Target, the copper chaperone PCu(A)C from a Gammaproteobacteria bacterium: MKSFLLSLLLCSWSLLACADPAIQVENAWVREAPPGAQMMAAYMTLKNTGSSDVTLENITSPTFRMVMLHKSVIVDGVARMSHQDSLPIPAGTSVALEPGSYHLMMPAPEQRLHSGDLVEFNLQFADGGTVRVQAIVRKKP

Starting binder, a nanobody (VHH): QVQLVESGGGLVQAEGSLRLSCLVSGDVPELLIIGWYRQAPGKQREFVARIFFFGSLEYADSVRGRFTISKDNSKKTLYLQMGSLQPEDTAVYYCRLQNRGIYWGQGTQVTVSS

The predicted pose of the binder on its target:
């Protein structure tokens, strides 16, 4: 009895050690593009509700051939987009992907997306954790 | 499946030139973000240069004007032409491919003597 209870506690500790990223995603959306647009943008807010820092390392989607993380910056009065390899999200903070700041860029798919369509994103973190995100296509925030 | 192999590193005098190559093999998708990174001893790996699938180029400020990135699609090869080399360019240079996954080469050593 005593040895069995100790073994169960150890197994329970091992199961509790499996960590998912404590990321809450809010207001995920894809901007509907006009006909002929070659690039689309997506936005969301990433909240780290956990006690550990996490780093977003890659994003994928079955809808898009590629998803890129970009940051808009002003250099000498000129807007410039810079590709980001990763996005750190410190414990207890939020990072907004929003127009004029960080955002997702994707080549427009051959099948045109319309307002109301749903798009899935898969967020991949440096520690191997993943988060599945459902975003809605719309014209405005 | 996808492999990246760097070559062309070596020892070179300051103000010298060197050309790095990265051969991409395996089932490689058409849309690529491919580039060079480097890591000096005791430092974090840093971005050097990249090519986007739509043809635009990006350089780190520390190498702009001295290094030229290019690729040959028929040979599946990425290049880095390095000119006006200085001792601070000494590092292991890595090729990186990003598409649906992230792939790294094993690296090639560049050593610039003063």
């Amino acid at each position: 009895m005593k040895s069995f209870l100790l073994s169960l506690l150890l197994c329970s500790w091992s199961l509790l050690a499996c960590a998912d990223p404590a990321i809450q995603v809010e207001n995920a959306w894809v901007r509907e593009a006009p006909p002929g647009a070659q690039m689309m943008a997506a936005y969301m807010t990433l909240k780290n509700t956990g006690s550990s820092d996490v780093t977003l390392e890659n994003i994928t989607s079955p809808t898009f051939r590629m998803v890129m993380l970009h940051k808009s910056v002003i250099v000498d009065g000129v807007a410039r987009m810079s590709h980001q390899d990763s996005l750190p999200i410190p414990a207890g903070t939020s990072v907004a992907l929003e127009p004029g700041s960080y955002h997702l860029m994707m080549p427009a798919p051959e099948q045109r997306l319309h307002s109301g369509d749903l798009v899935e994103f898969n967020l991949q973190f440096a520690d191997g954790g993943t988060v599945r995100v459902q975003a809605i296509v719309r014209k405005k925030p | 499946q996808v492999q990246l192999v760097e070559s062309g590193g070596g020892l070179v005098q300051a103000e010298g030139s060197l050309r790095l190559s990265c051969l991409v093999s395996g089932d490689v998708p058409e849309l690529l973000i491919i580039g060079w990174y480097r890591q000096a001893p005791g430092k974090q790996r840093e971005f050097v240069a990249r090519i986007f699938f739509f043809g635009s180029l990006e350089y780190a400020d520390s190498v702009r004007g001295r290094f030229t990135i290019s690729k040959d699609n028929s040979k599946k090869t990425l290049y880095l032409q390095m000119g006006s080399l200085q001792p601070e360019d000494t590092a292991v240079y890595y090729c990186r491919l990003q598409n649906r996954g992230i792939y790294w080469g094993q690296g090639t050593q560049v050593t610039v003597s003063s």

The site lay on the target's strands and adjoining loops. It offered a hydrophobic patch (M39, M66, M68, P107), polar groups at N58 and H83, and opposite charges at R65 and D85. Residues are numbered sequentially along each chain, not by an antibody scheme. All structures and outcomes here were predicted by computer, and none was tested experimentally. Each step edited the parent, meaning the best design so far, and was compared with it.

The first step combined R50M and R100A. The binder's R50, in CDR2, had lain against the target's H83, hydrogen-bonded to it and formed a salt bridge with D85. R100, in CDR3, had hydrogen-bonded to N58 through its own backbone, and also to the backbone of F64. The variant scored far below the parent and could not be placed reliably on the target. Losing the salt bridge was a plausible cause, though the edits were not separated.

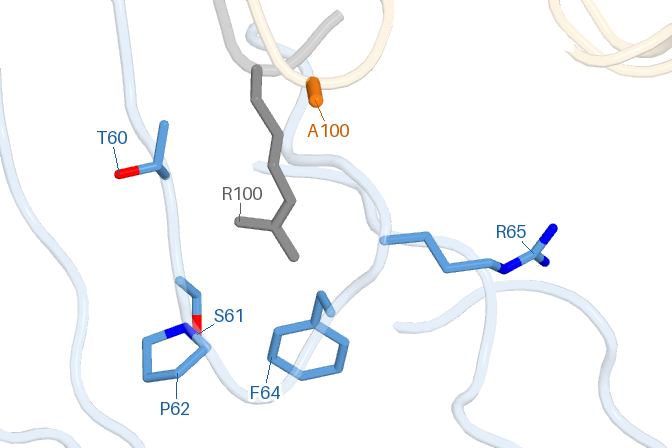
R100A near target residues T60, S61, P62, F64 and R65, with the old side chain gray, the new one orange and the target's residues blue. Dashes in these pictures mark polar contacts in a single prediction; only those that persist from model to model count as bonds in the text.

Next, F54L replaced a CDR2 ring that had rested on the target's M68. Predicted affinity decreased, and the binding geometry became uncertain. Methionine packs well against aromatic faces, which leucine probably could not imitate.

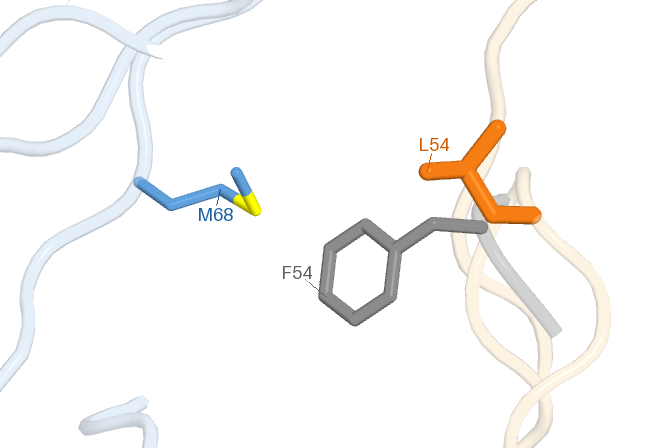
F54L beside the target's M68.

F52W and F53D changed the neighboring CDR2 rings. F52 had contacted the target's H83, while F53 had covered M66, M68 and P107. The pair was computed to be strongly unfavorable, with no dependable pose. Aspartate would be costly to bury in a hydrophobic patch, and tryptophan may have crowded H83.

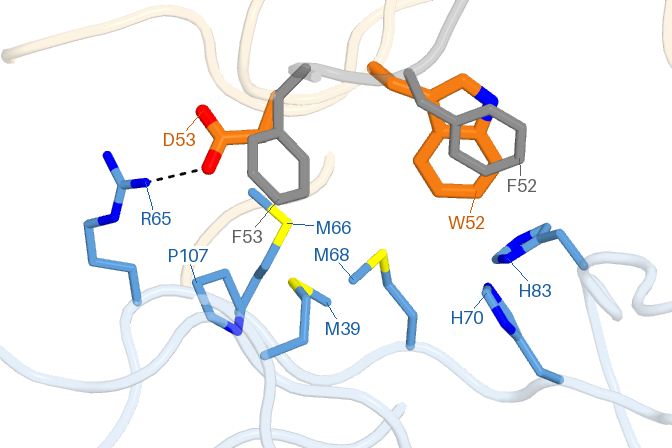
F52W and F53D with target residues including M66, M68, H83 and P107.

I33N came with Q98N. In CDR1, I33 had nestled against the target's M66, M68 and H83, and in CDR3, Q98 had hydrogen-bonded to N58. Predicted affinity was much lower, and no clear binding mode emerged. Either a polar group among the methionines or a shorter reach toward N58 could have been responsible.

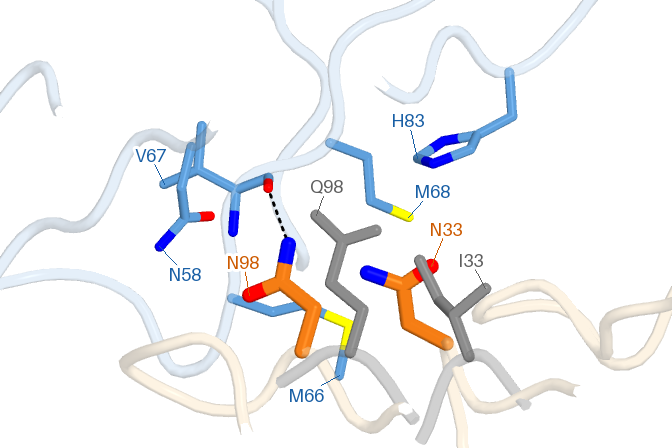
I33N and Q98N among the target's N58, M66, V67, M68 and H83.

R96M altered a CDR3 arginine that had formed a salt bridge with the target's D85. The predicted effect was strongly negative, leaving the complex poorly defined. Methionine is long but uncharged, so the charge pair had probably mattered.

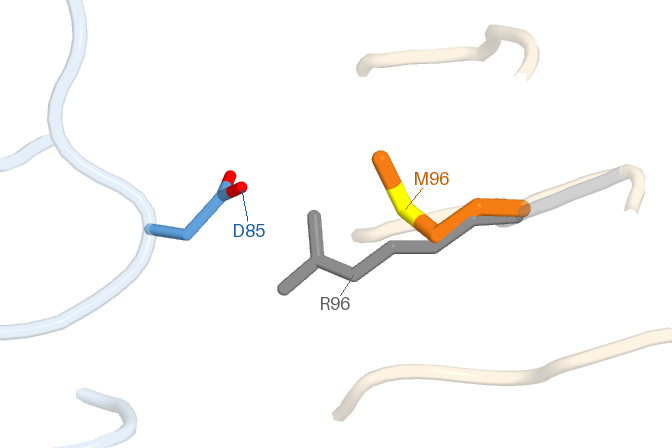
R96M and the target's D85, with the variant laid onto the parent's pose.

The following step paired E58T with R100Y. The binder's E58, in CDR2, had only grazed the target's M81, S82 and H83, while R100 had its hydrogen bonds to N58 and F64. Predicted affinity was essentially unchanged, and the parent was kept. T58 made no lasting contact, and Y100 merely brushed N58, T60, R65 and Q124. Unless the edits offset each other, neither original side chain was essential.

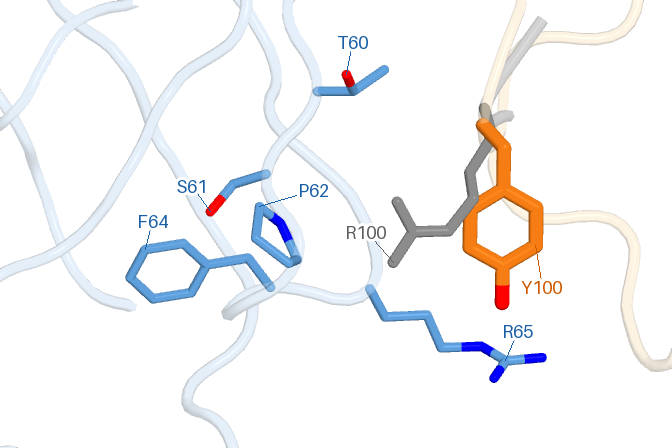
R100Y near the target's T60, S61, P62, F64 and R65.

R96Y placed an aromatic ring where the binder's arginine had paired with the target's D85. This variant scored far below the parent and lacked a trustworthy pose. Tyrosine can donate a hydrogen bond but, like methionine, has no positive charge, which again suggested that D85 needed one here.

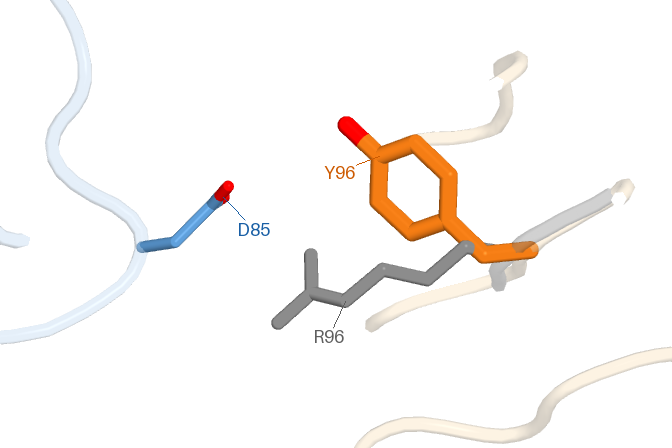
R96Y and the target's D85, with the variant superimposed on the parent's pose.

L31Y changed a CDR1 leucine that had made no consistent contact with the target. Predicted affinity increased, and this design became the parent. Y31 lay against the target's R65, M66 and P107. Elsewhere, the binder's F53 gained contact with M39, while Q98 lost its hydrogen bond to N58. The broad ring probably reached surface that leucine had left uncovered.

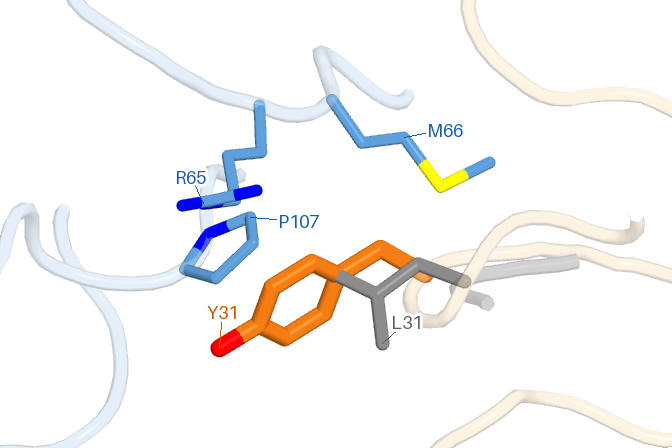
L31Y with the target's R65, M66 and P107.

F53K put lysine in place of the CDR2 ring that now spanned the target's M39, M66, M68 and P107. It was computed to be highly unfavorable, and the binder's placement was uncertain. Together with the earlier aspartate variant, this suggested that the patch tolerated charge of either sign poorly.

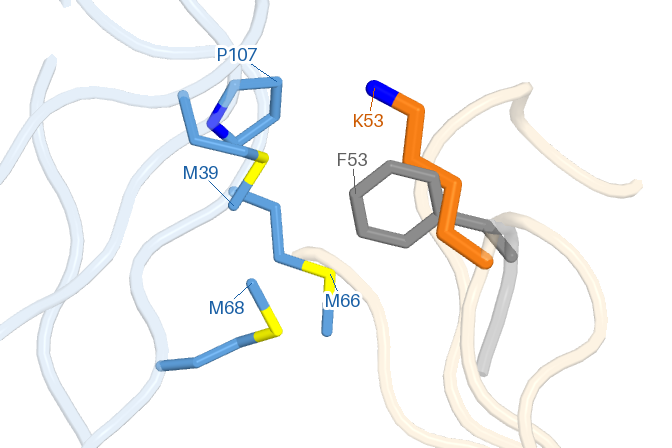
F53K, overlaid on the parent's pose, with the target's M39, M66, M68 and P107.

R50S shortened the binder's arginine that lay along the target's H83 and paired with D85. Predicted affinity decreased sharply, with no reliable complex to inspect. Serine presumably could neither cover the histidine nor reach the aspartate.

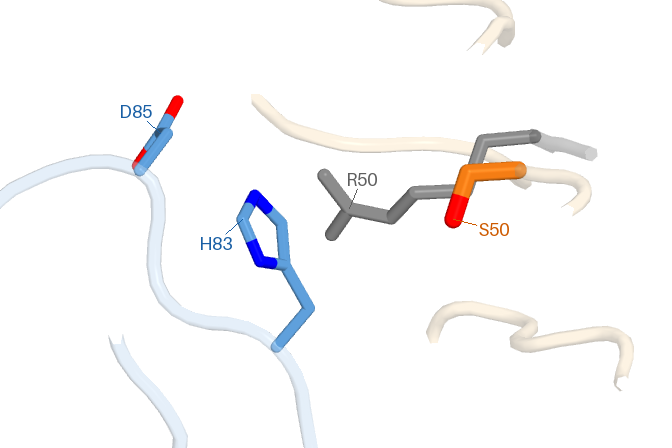
R50S beside the target's H83 and D85.

Q98K replaced a CDR3 glutamine that by then only skimmed the target's N58, M66, V67 and H83. The predicted effect was large and positive, so the edit was carried forward. K98 hydrogen-bonded to N58 and to the backbone of V67, and rested against M66. Lysine's length likely let its amine reach these acceptors while its carbon chain covered the methionine, which the short asparagine tried earlier would struggle to do.

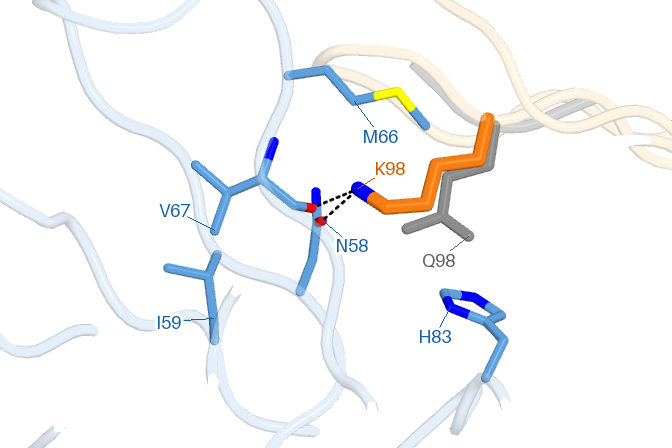
Q98K among the target's N58, I59, M66, V67 and H83.

R50T and F52L were then made together. Both CDR2 residues had leaned on the target's H83, and R50 had also paired with D85. Predicted affinity was far lower, and the pose was unresolved. The loss of the arginine might have sufficed, so the leucine's effect remained unknown.

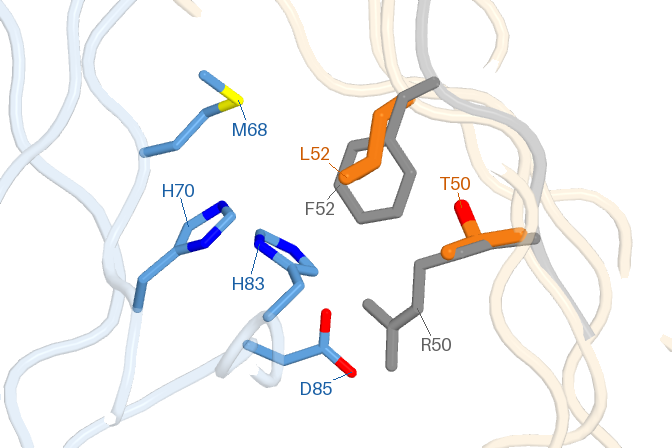
R50T and F52L near the target's M68, H70, H83 and D85.

R50K exchanged one positive side chain for another at the binder position that met the target's H83 and D85. The variant scored far below the parent. Yet K50 kept the salt bridge and hydrogen-bonded to H83, and the binder's R100 gained contact with R65. These contacts did not readily explain the drop. One possibility was that arginine's flat guanidinium group packed against H83 in a way that none of its replacements could match.

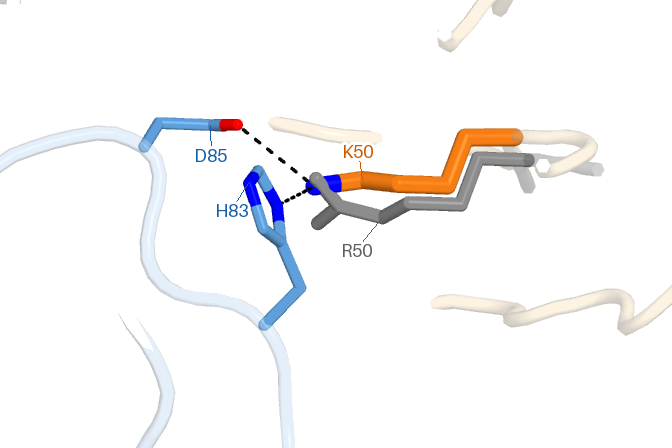
R50K with the target's H83 and D85.

P29D was combined with N99S. The CDR1 proline had no persistent target contact, and the CDR3 asparagine had only brushed the target's M66. Predicted affinity was higher, and both edits passed into the new parent. D29 lay against R65 and formed a salt bridge with it, while S99 remained marginal. The binder's Y31, I33 and F53 lost their packing against M66. The added charge pair was the likelier source of the gain, but neither edit was tried alone.

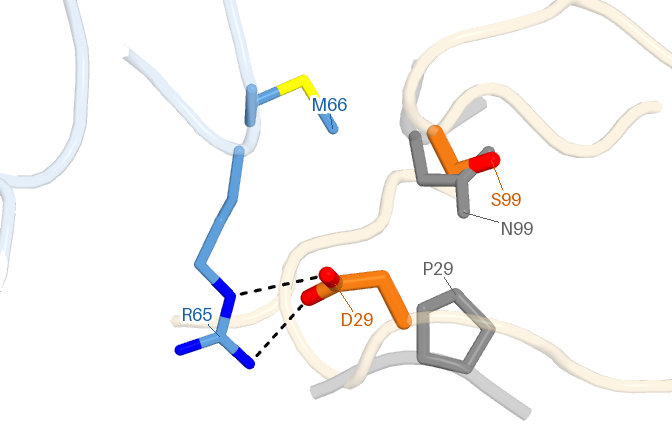
P29D and N99S with the target's R65 and M66.

I33L and R50L introduced leucines in CDR1 and CDR2. I33 had touched the target's M68 and H83, and R50 had engaged H83 and D85. The combination was computed to be very unfavorable. L33 contacted M66, M68 and H83, while L50 still touched H83 but made no salt bridge. The binder's F52 gained M68 and H70, and F54 lost M68. The extra packing apparently did not make up for the arginine, although L33 may have shared the blame.

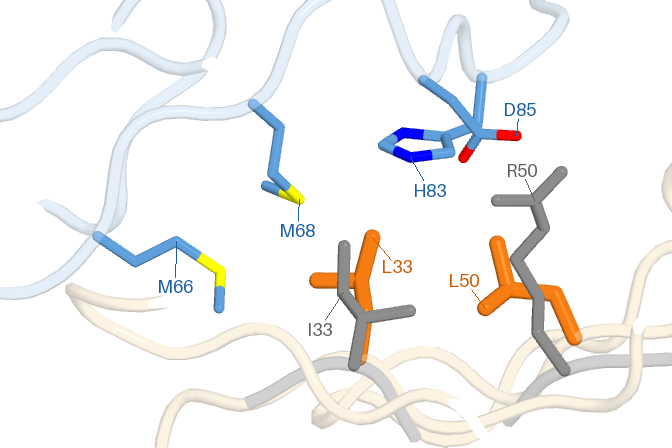
I33L and R50L among the target's M66, M68, H83 and D85.

Y31I swapped out the CDR1 ring that rested on the target's R65 and P107. Predicted affinity decreased greatly. Like the original leucine, I31 made no sustained contact. The binder's D29 also lost R65, and F53 lost M68, while L32 and I33 gained M66 and R50 hydrogen-bonded to the backbone of H83. The tyrosine had probably helped hold CDR1 in position against R65.

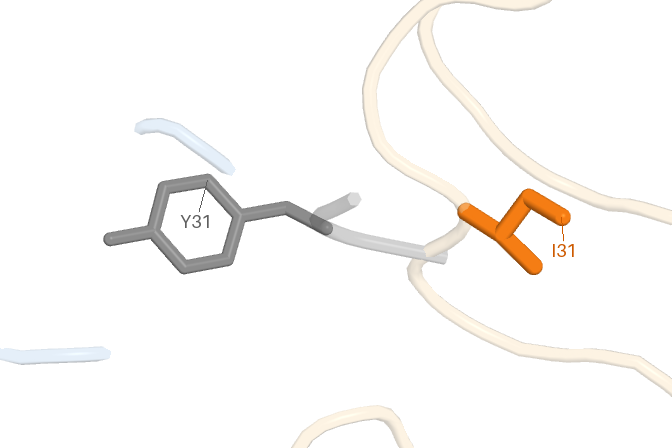
Y31I, with the parent laid onto the new pose and no target residue close enough to draw.

R100H changed the CDR3 arginine that lay against the target's R65 and hydrogen-bonded to N58 and the backbones of S61 and F64. The predicted effect was neutral, and the parent stayed. H100 kept the R65 contact and its own backbone hydrogen bond to N58, but lost the bonds to S61 and F64. As with tyrosine here, those loop contacts seemed dispensable.

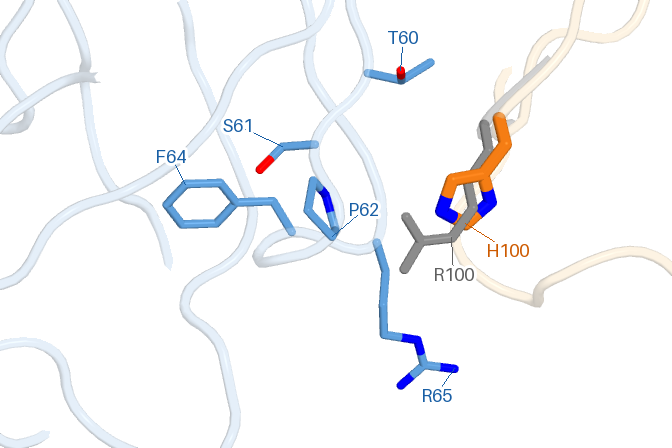
R100H near the target's T60, S61, P62, F64 and R65.

The best design overall carried P29D, L31Y, Q98K and N99S. It scored far above the start, and its interface was predicted with confidence.

Final binder: QVQLVESGGGLVQAEGSLRLSCLVSGDVDEYLIIGWYRQAPGKQREFVARIFFFGSLEYADSVRGRFTISKDNSKKTLYLQMGSLQPEDTAVYYCRLKSRGIYWGQGTQVTVSS

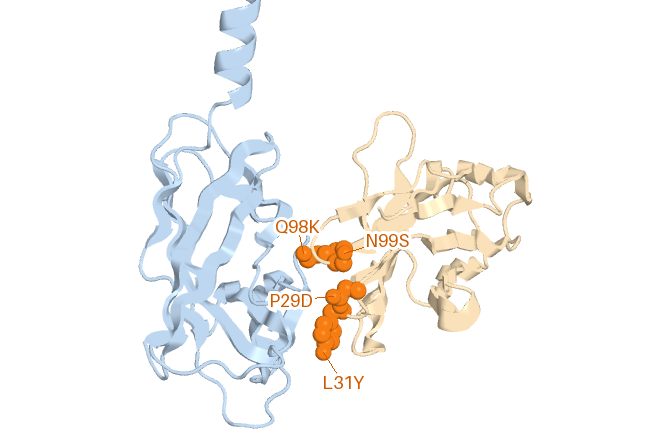
The whole final complex, with the target pale blue, the binder pale orange and side chains that differ from the start as orange spheres.

Against this target, the predictions favored arginines at binder positions 50 and 96, facing the target's D85, where the binder's framework Y37 also hydrogen-bonded. They favored aromatic rings at 53 and 54 over the methionine-rich patch, tyrosine at 31 against R65 and P107, and lysine at 98 reaching N58, M66 and the V67 backbone. Aspartate at 29, joining the binder's E30 at R65, looked useful, though it was tested only with N99S. I33 and F52 lay against H83, but were changed only in pairs, so their requirements stayed uncertain. Position 100, and perhaps 58, appeared tolerant. The predictions argued against charge at 53, aliphatic side chains at 31 or 54, neutral residues at 96, and replacing R50, even with lysine.